# A Nanobody on a Formate Dehydrogenase Subunit: Reading a Modelled Interface

The target is the F4B subunit of an alphaproteobacterial formate dehydrogenase, an enzyme that oxidizes formate to carbon dioxide. The binder is a nanobody, a single antibody domain that usually recognizes its partner through three loops, CDR1, CDR2 and CDR3. Structures and outcomes alike are computed here; nothing is measured.

Target sequence: MNNHAQNPVDGDLAPDAAMFLHLVERLMATQPELTPVQAGILVAAREDIARDSRTFARLFGMAHAIVLRELNALVQSGDLLTVTKRDARTLRTHYLPTTGRTSTDNPDLPPHSPAG

Starting nanobody: DVQLVESGGGLVQPGGSLRLSCAASGDTFIFLVMGWYRQAPGKQRELVATITSGGRTNYADSVKGRFTISRDNAKNTVYLQMNSLRPEDTAVYYCNAFRVGPNMRIDDYWGQGTLVTVSS

Modelled complex:
């Protein structure tokens, strides 16, 4: 069943894009050092929209190299994302939001990339 | 297509002021976030200031109280007023504009940069 959602009345942002932008704006208000793309990567990971660099690049229409640059800077400057796998051939980088932010020094957790 | 054109860079004495401008040409879309970043030789690009379409601003600690970001949505233009300039502010300043389109596509544009040199 196909809805006629492809014909918006006045060209306003789709509701899910508006929600994504709202979350990005809220995140940047509390994390002012993030670029908008870095905030987008983190929001997409938290919302389970994209949890690897190639999926993020494809869904948001960005060059993979640009996503990798922003992701690497984000991971390097804080502990907001945890890299779980990096493909050496394609550089596709898988990640998860860092759980709880207060548990980064839990001795039962596997080591992360360089601690803060 | 969209191009960001920076202007207003130049040579200025310590304690002086400059005003940077960045105009987005080619389209009437309002960007969610516009901002300024800078890169000094041998250093990584760093945040200077951002401003949302609603007027919310964020500043790097190193520039708070000295720099002011503002925007004119009708002109798709962002400004950076830089006062009390120091030699450490010497860098290429890049304009950035960010939005998300109706298909969740991110449009993230960067200008070519404008050089600011603070030197006696």
């Amino acid at each position: 069943m196909n809805n006629h959602a492809q014909n918006p009345v006045d060209g306003d942002l789709a509701p899910d894009a508006a929600m994504f932008l709202h979350l990005v704006e809220r995140l940047m208000a509390t994390q002012p050092e993030l670029t908008p793309v870095q905030a987008g990567i983190l929001v997409a990971a938290r919302e389970d929209i994209a949890r690897d660099s190639r999926t993020f690049a494809r869904l948001f229409g960005m060059a993979h190299a640009i996503v990798l640059r922003e992701l690497n800077a984000l991971v390097q400057s804080g502990d907001l994302l945890t890299v779980t796998k990096r493909d050496a051939r394609t550089l596709r980088t898988h990640y998860l939001p860092t759980t709880g932010r207060t548990s980064t020094d839990n001795p039962d957790l596997p080591p992360h990339s360089p601690a803060g | 297509d969209v191009q960001l054109v920076e202007s207003g860079g130049g040579l200025v004495q310590p304690g002086g002021s400059l005003r940077l401008s960045c105009a987005a040409s080619g389209d009437t879309f309002i960007f969610l976030v516009m901002g300024w970043y800078r890169q000094a030789p041998g250093k990584q690009r760093e945040l200077v200031a951002t401003i949302t379409s609603g007027g919310r601003t964020n500043y790097a600690d190193s520039v708070k109280g000295r720099f002011t970001i503002s925007r004119d949505n009708a002109k798709n233009t962002v400004y950076l007023q830089m006062n009390s300039l120091r030699p450490e502010d010497t860098a290429v300043y890049y304009c950035n504009a960010f939005r998300v389109g109706p298909n969740m596509r991110i449009d993230d544009y960067w200008g070519q940069g404008t050089l600011v040199t603070v030197s006696s």

Residues are numbered sequentially along each chain as shown, not by an antibody scheme. The starting design carries a greasy CDR1, with F29, L32 and V33, and a long CDR3 running from about F98 to Y109. How it sits on the target is uncertain: the model settles on no reliable placement, so none of its contacts can be trusted. It serves as the first incumbent, the design each mutant is compared with until a better one replaces it.

## 1. G101F

G101F puts a large aromatic ring in the middle of CDR3, where the incumbent has no side chain at all. Predicted binding is weaker, and the starting design remains the incumbent. Neither glycine nor phenylalanine has a dependable placement here, so the contacts cannot explain the result.

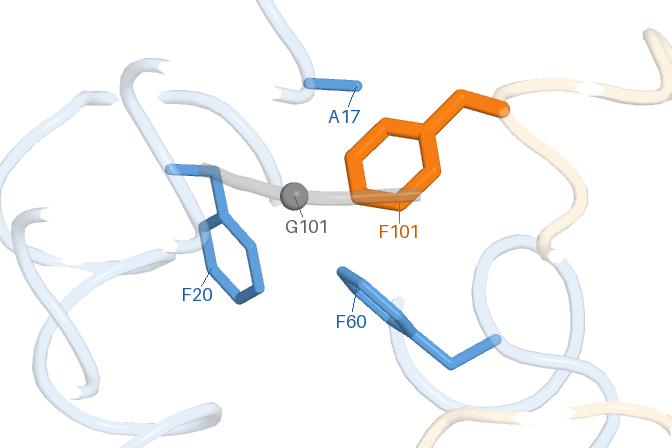
G101F, with the old side chain in gray, the new one in orange and target residues A17, F20 and F60 in blue. The close-ups each come from a single predicted structure, whose polar contacts are dashed; a bond that most other predictions lack is treated as absent in the text.

## 2. T50Y/F98V

This mutant joins T50Y, which enlarges a small polar residue in CDR2, to F98V, which trims an aromatic one at the start of CDR3. The predicted effect is negative, and the incumbent stays. With no trustworthy pose before or after, the two changes cannot be separated, nor can the loss be traced to a particular contact.

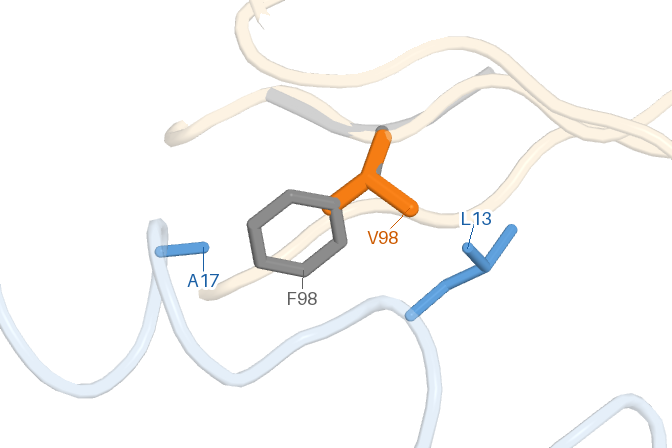
F98V, shown with target residues L13 and A17.

## 3. V33M/I106M

Two branched side chains, V33 in CDR1 and I106 in CDR3, both become the longer, more flexible methionine. The mutant is expected to be a weaker binder, so the incumbent is kept. All four side chains are hydrophobic, so polarity is an unlikely cause; the uncertain placement allows no closer reading.

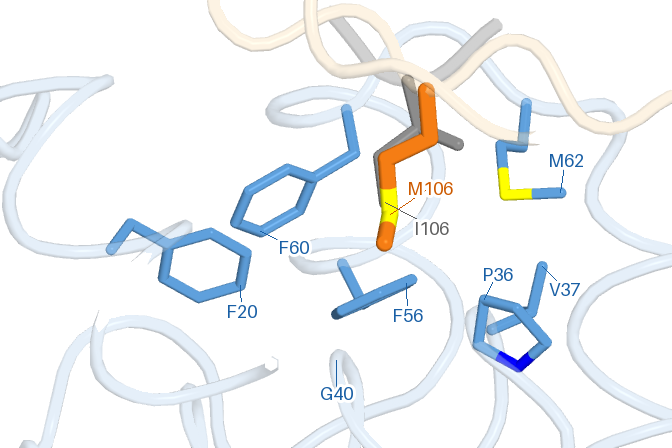
I106M, shown with target residues F20, P36, V37, G40, F56, F60 and M62.

## 4. V33I/R105G

V33I adds a little hydrophobic bulk in CDR1, while R105G strips a long, charged side chain from CDR3. Together they are predicted to stabilize the complex, and both are carried forward in a new incumbent. I33 now rests against the target's M28 and P36, whereas G105 comes only marginally close to F60. The extra bulk of isoleucine probably suits that nonpolar patch, but the pair was tested together, so neither change can claim the gain.

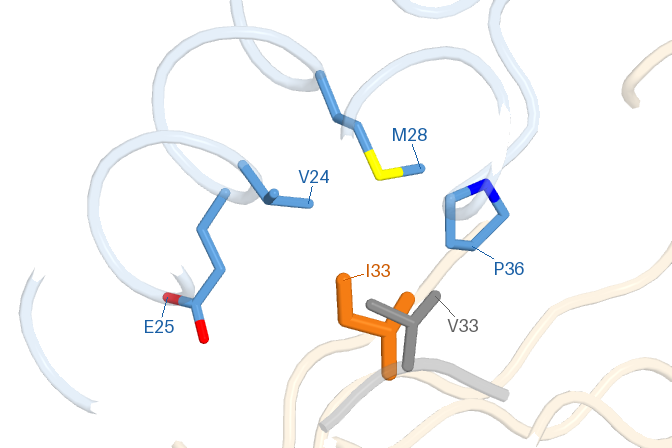
V33I, shown with target residues V24, E25, M28 and P36.

## 5. L32P

L32P changes the CDR1 residue next to I33. Predicted binding is weaker, and the incumbent keeps its leucine. L32 lies against the target's L21, a contact between two greasy side chains; with P32, the model no longer offers a reliable placement. That fits a lost hydrophobic contact, though it does not show that proline is unsuitable in every version of this loop.

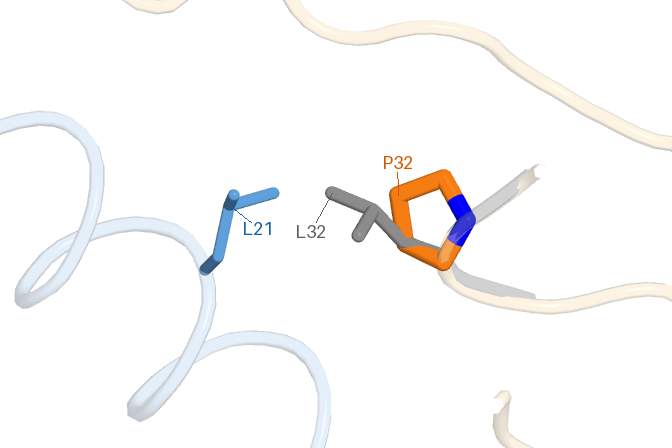
L32P, with the mutant laid onto the earlier pose, beside target residue L21.

## 6. I33L/G105P

Both positions altered in the present incumbent change again: I33L in CDR1 and G105P in CDR3. The mutant is predicted to destabilize the complex severely, and the incumbent is retained. The contacts of I33 with M28 and P36 can no longer be relied on, nor can the slight approach of G105 to F60. Leucine is as hydrophobic and about as large as isoleucine, so neither property explains the fall, and the share due to proline is unknown.

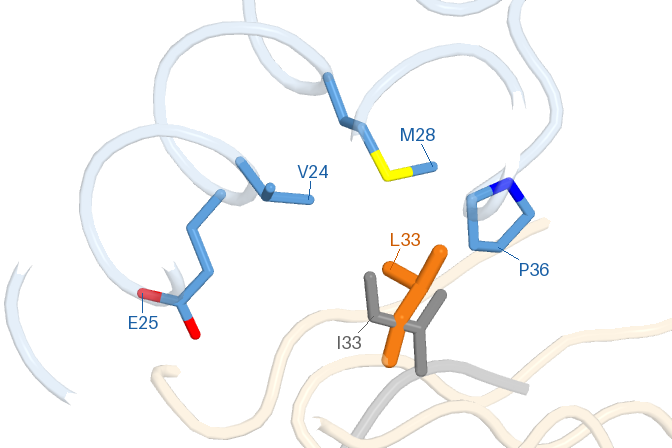
I33L, shown with target residues V24, E25, M28 and P36.

## 7. F98I/I106F

F98I removes an aromatic ring from one end of CDR3, and I106F adds one near the other. Predicted binding is much weaker, and the incumbent stands. Before the changes, F98 covers the target's P36 and V37, while I106 sits among F56, F60 and M62 and its backbone hydrogen-bonds with that of F60. None of this survives in a dependable pose. Both sites probably depend on the size and shape of their side chains, although the double change leaves the blame shared.

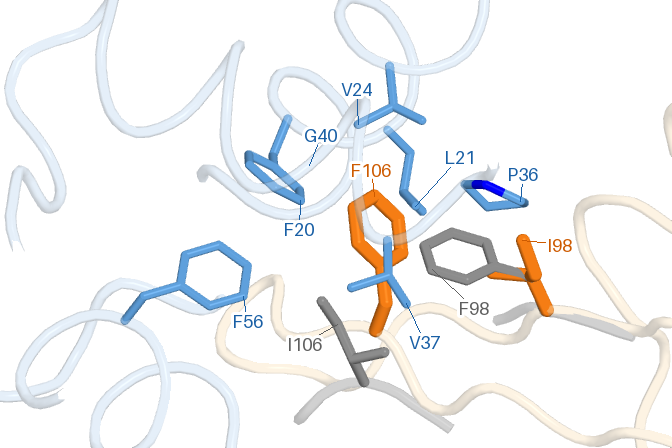
F98I and I106F, laid onto the earlier pose, with target residues F20, L21, V24, P36, V37, G40 and F56.

## 8. G101F

The first change returns, now in a binder that carries I33 and G105. This time the predicted effect is positive, and F101 is carried forward in the new incumbent. G101 had only grazed A17; F101 reaches the target's N-terminal loop and lies against N3, H4, Q6, N7 and P8. Elsewhere, F29 gains contact with N7 and P8, the side chain of Y37 hydrogen-bonds to the backbone of L34, and I106 loses its contact with F56. The broad aromatic surface that glycine lacks is a likely source of the gain, but the earlier setback shows that it depends on the rest of the binder.

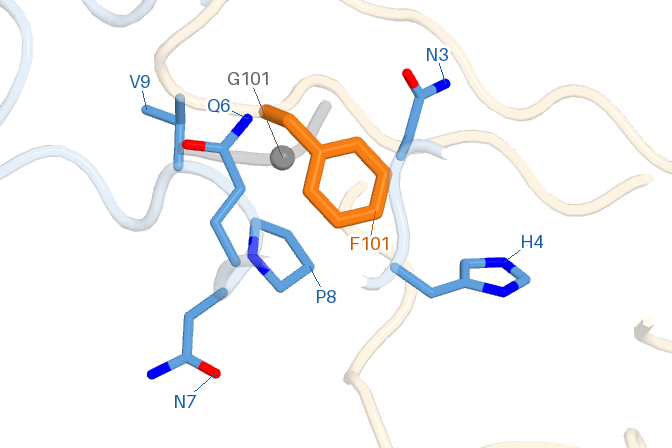
G101F, shown with target residues N3, H4, Q6, N7, P8 and V9.

## 9. N58G/Y109V

N58G deletes a polar side chain in CDR2, and Y109V replaces an aromatic residue with a smaller aliphatic one late in CDR3. The mutant is expected to be a far weaker binder, and the incumbent remains. Its contacts here are modest: N58 skims M28 and A29, and Y109 just reaches H4. Losing two side chains' worth of bulk may unsettle the pose, which is no longer reliable, but such light contacts do not fully account for so large a drop.

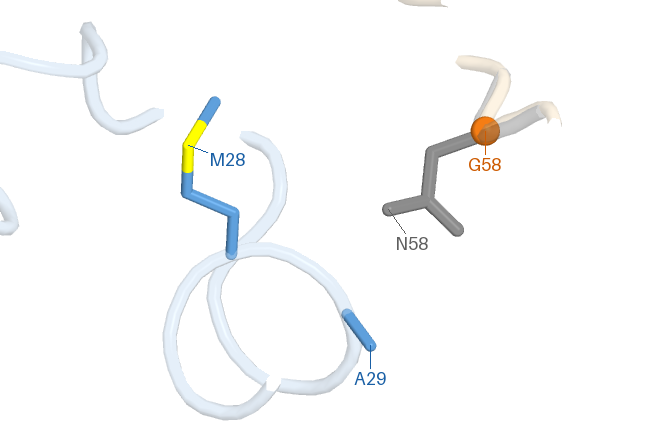
N58G, laid onto the earlier pose, with target residues M28 and A29.

## 10. L32P/R56S

L32P is tried again in CDR1, now alongside R56S, which exchanges a charged CDR2 residue for a small polar one. The pair is expected to help, and both changes enter the new incumbent. On paper much is given up: L32 touched P8, V9 and L21, while P32 keeps only L21; R56 formed a salt bridge with E25, while S56 has no lasting contact; and D107 loses a hydrogen bond to N3. The one listed gain is I33 against E25. These contacts do not explain the improvement, nor does the pair reveal which change matters.

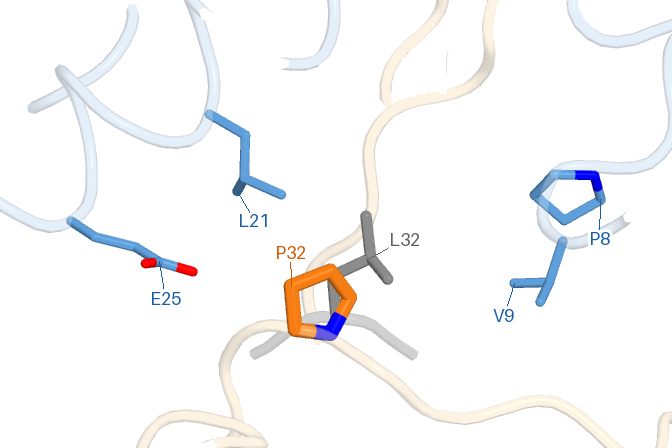
L32P, shown with target residues P8, V9, L21 and E25.

## 11. N58S/F101G

N58S shortens the CDR2 asparagine, and F101G takes the aromatic ring back out of CDR3. Predicted binding is far weaker, so the incumbent is unchanged. N58 had rested on P32 of the target, and F101 on H4, Q6, N7 and P8. S58 finds no stable partner, G101 merely brushes F60, and the whole binder shifts to a different pose. Losing the ring's large contact surface is a plausible cause, though the serine may contribute.

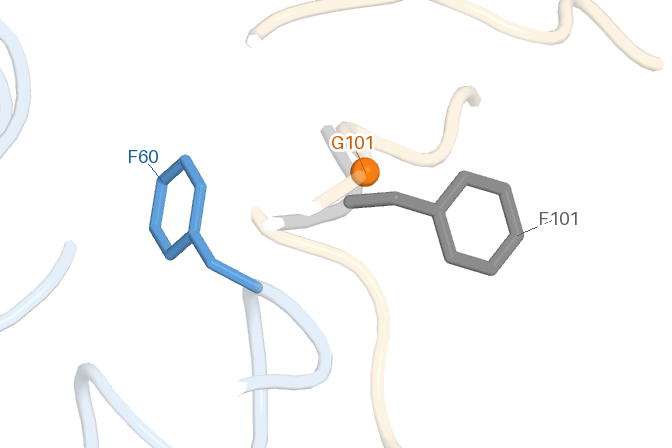
F101G, with the old binder laid onto the new pose, beside target residue F60.

## 12. D108Q

D108Q swaps a negative charge near the end of CDR3 for a neutral, slightly longer polar side chain. It is predicted to destabilize the complex strongly, and the incumbent keeps D108. The aspartate lies against V37 with the like-charged E70 nearby, so neutralizing it might look attractive. Instead the pose changes: the Q108 side chain hydrogen-bonds to the backbone of D12 and A14 and sits against L13. These new contacts evidently do not offset, in the prediction, what the old arrangement provided.

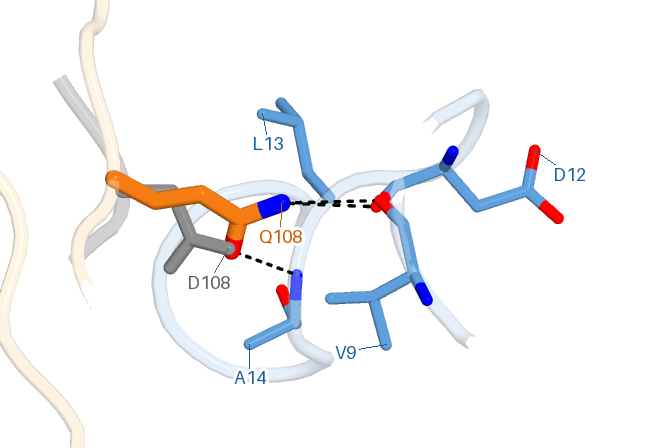
D108Q, with the old binder laid onto the new pose, beside target residues V9, D12, L13 and A14.

## 13. F98S

F98S, a single change, replaces the aromatic ring at the start of CDR3 with a small polar group. The predicted effect is strongly negative, and F98 stays in the incumbent. The ring covers P36 and V37; with serine, no dependable placement remains. Serine is probably too small and too polar to serve this nonpolar patch.

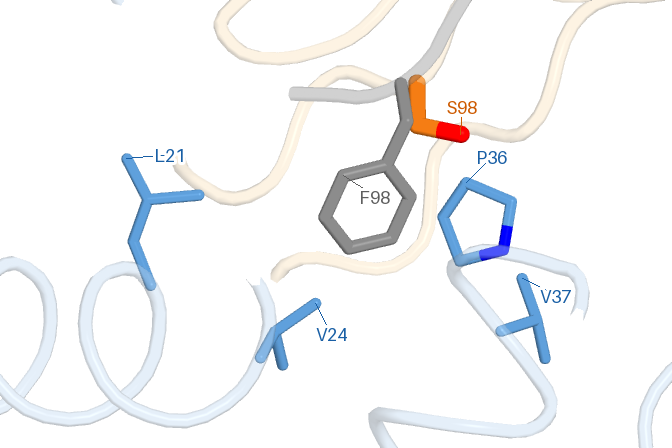
F98S, laid onto the earlier pose, with target residues L21, V24, P36 and V37.

## 14. F29L/P102M

F29L trades an aromatic for an aliphatic side chain in CDR1, and P102M brings a longer one into CDR3. The mutant is expected to be a much weaker binder, and the incumbent holds. Residue 29 has no lasting target contact in either version. P102, however, lightly meets Q6, N7, P8, D12, A14 and A17, whereas M102 keeps only A17, and I106 loses F20. The thinner CDR3 contact may matter, but the paired design leaves that open.

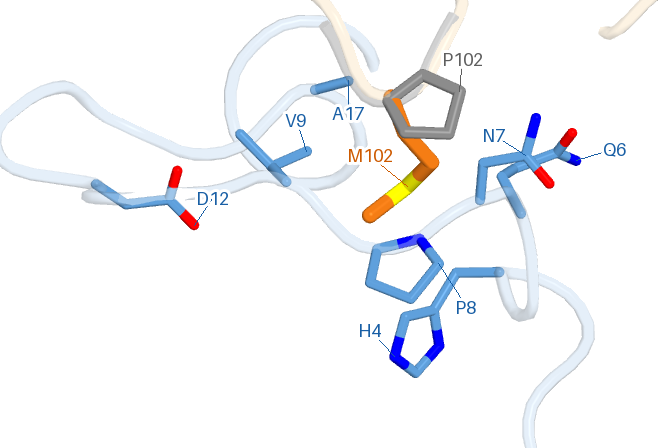
P102M, shown with target residues H4, Q6, N7, P8, V9, D12 and A17.

## 15. P32L

P32L restores the original CDR1 leucine while leaving S56 in place. It is expected to hurt badly, and the incumbent keeps P32. Both side chains touch L21, and the only listed loss is I33's contact with E25, too little to explain the size of the effect. The comparison does isolate proline's predicted advantage in this version of the binder, where S56 and F101 are present.

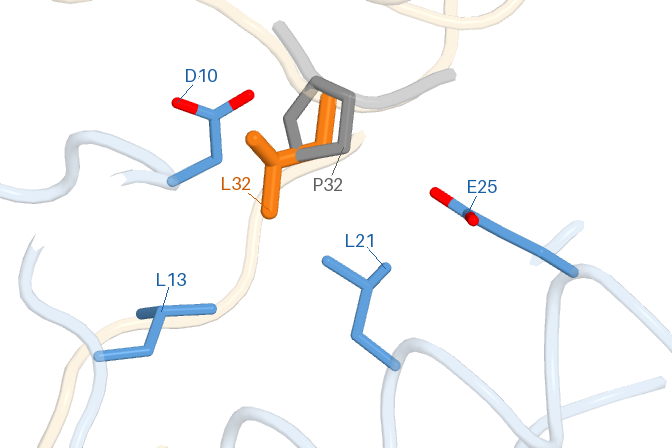
P32L, shown with target residues D10, L13, L21 and E25.

## 16. F29W/N103L

F29W enlarges an aromatic side chain in CDR1, and N103L makes a polar CDR3 position hydrophobic. Predicted binding is much weaker, and the incumbent is again unchanged. F29 has no lasting contact to lose, and N103 only lightly meets Q6 and L59. The mutant's pose is unreliable, and the contacts do not identify the cause.

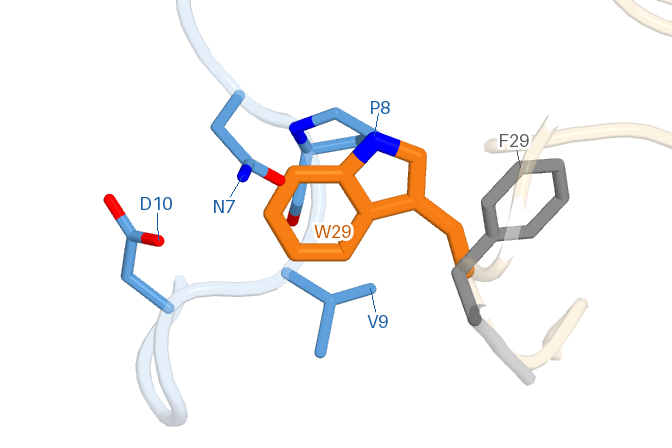
F29W, laid onto the earlier pose, with target residues N7, P8, V9 and D10.

## The best design

The overall best is the L32P/R56S mutant, which also carries V33I, R105G and G101F. It is expected to be a far stronger binder than the starting design, and its modelled pose is confident.

Final nanobody: DVQLVESGGGLVQPGGSLRLSCAASGDTFIFPIMGWYRQAPGKQRELVATITSGGSTNYADSVKGRFTISRDNAKNTVYLQMNSLRPEDTAVYYCNAFRVFPNMGIDDYWGQGTLVTVSS

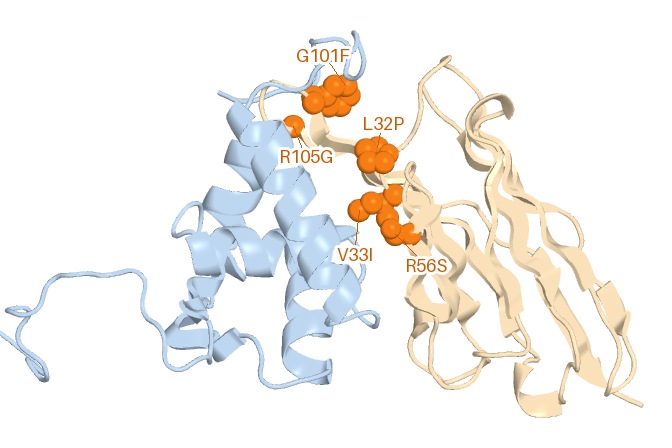
The whole final complex, target in pale blue and binder in pale orange, with the side chains that differ from the start as orange spheres.

## What this target wants from a binder

The predictions favor a largely hydrophobic interface with a few well-placed polar contacts. At its center, F98 covers P36 and V37. An aromatic residue is favored there: serine fails alone, while valine and isoleucine fail in company with other changes. Nearby, I33 meets M28, P36 and the edge of E25. Isoleucine is the best choice seen at this position, though valine, methionine and leucine were all judged in pairs.

Farther along CDR3, M104 and I106 fill a greasy region around F20 and F60. Isoleucine is the safer choice at 106, since methionine and phenylalanine both accompany losses, again in paired tests. F101 adds broad aromatic contact with H4, Q6, N7 and P8, but its predicted benefit appears only once other parts of the binder have changed.

At position 32, proline is favored in the final setting and not in an earlier one, so it should be judged together with its neighbors. N58, against P32 of the target, is best left as asparagine, with the caution that glycine and serine were each tested beside another change. D108 is worth keeping despite the nearby E70: removing an apparent charge clash is predicted to cost far more than it saves.

What to avoid, then, is shrinking or adding polarity at F98, and trusting a single attractive contact. A lost salt bridge accompanies a predicted gain, and new hydrogen bonds accompany a predicted loss. The pose as a whole matters more than any one interaction.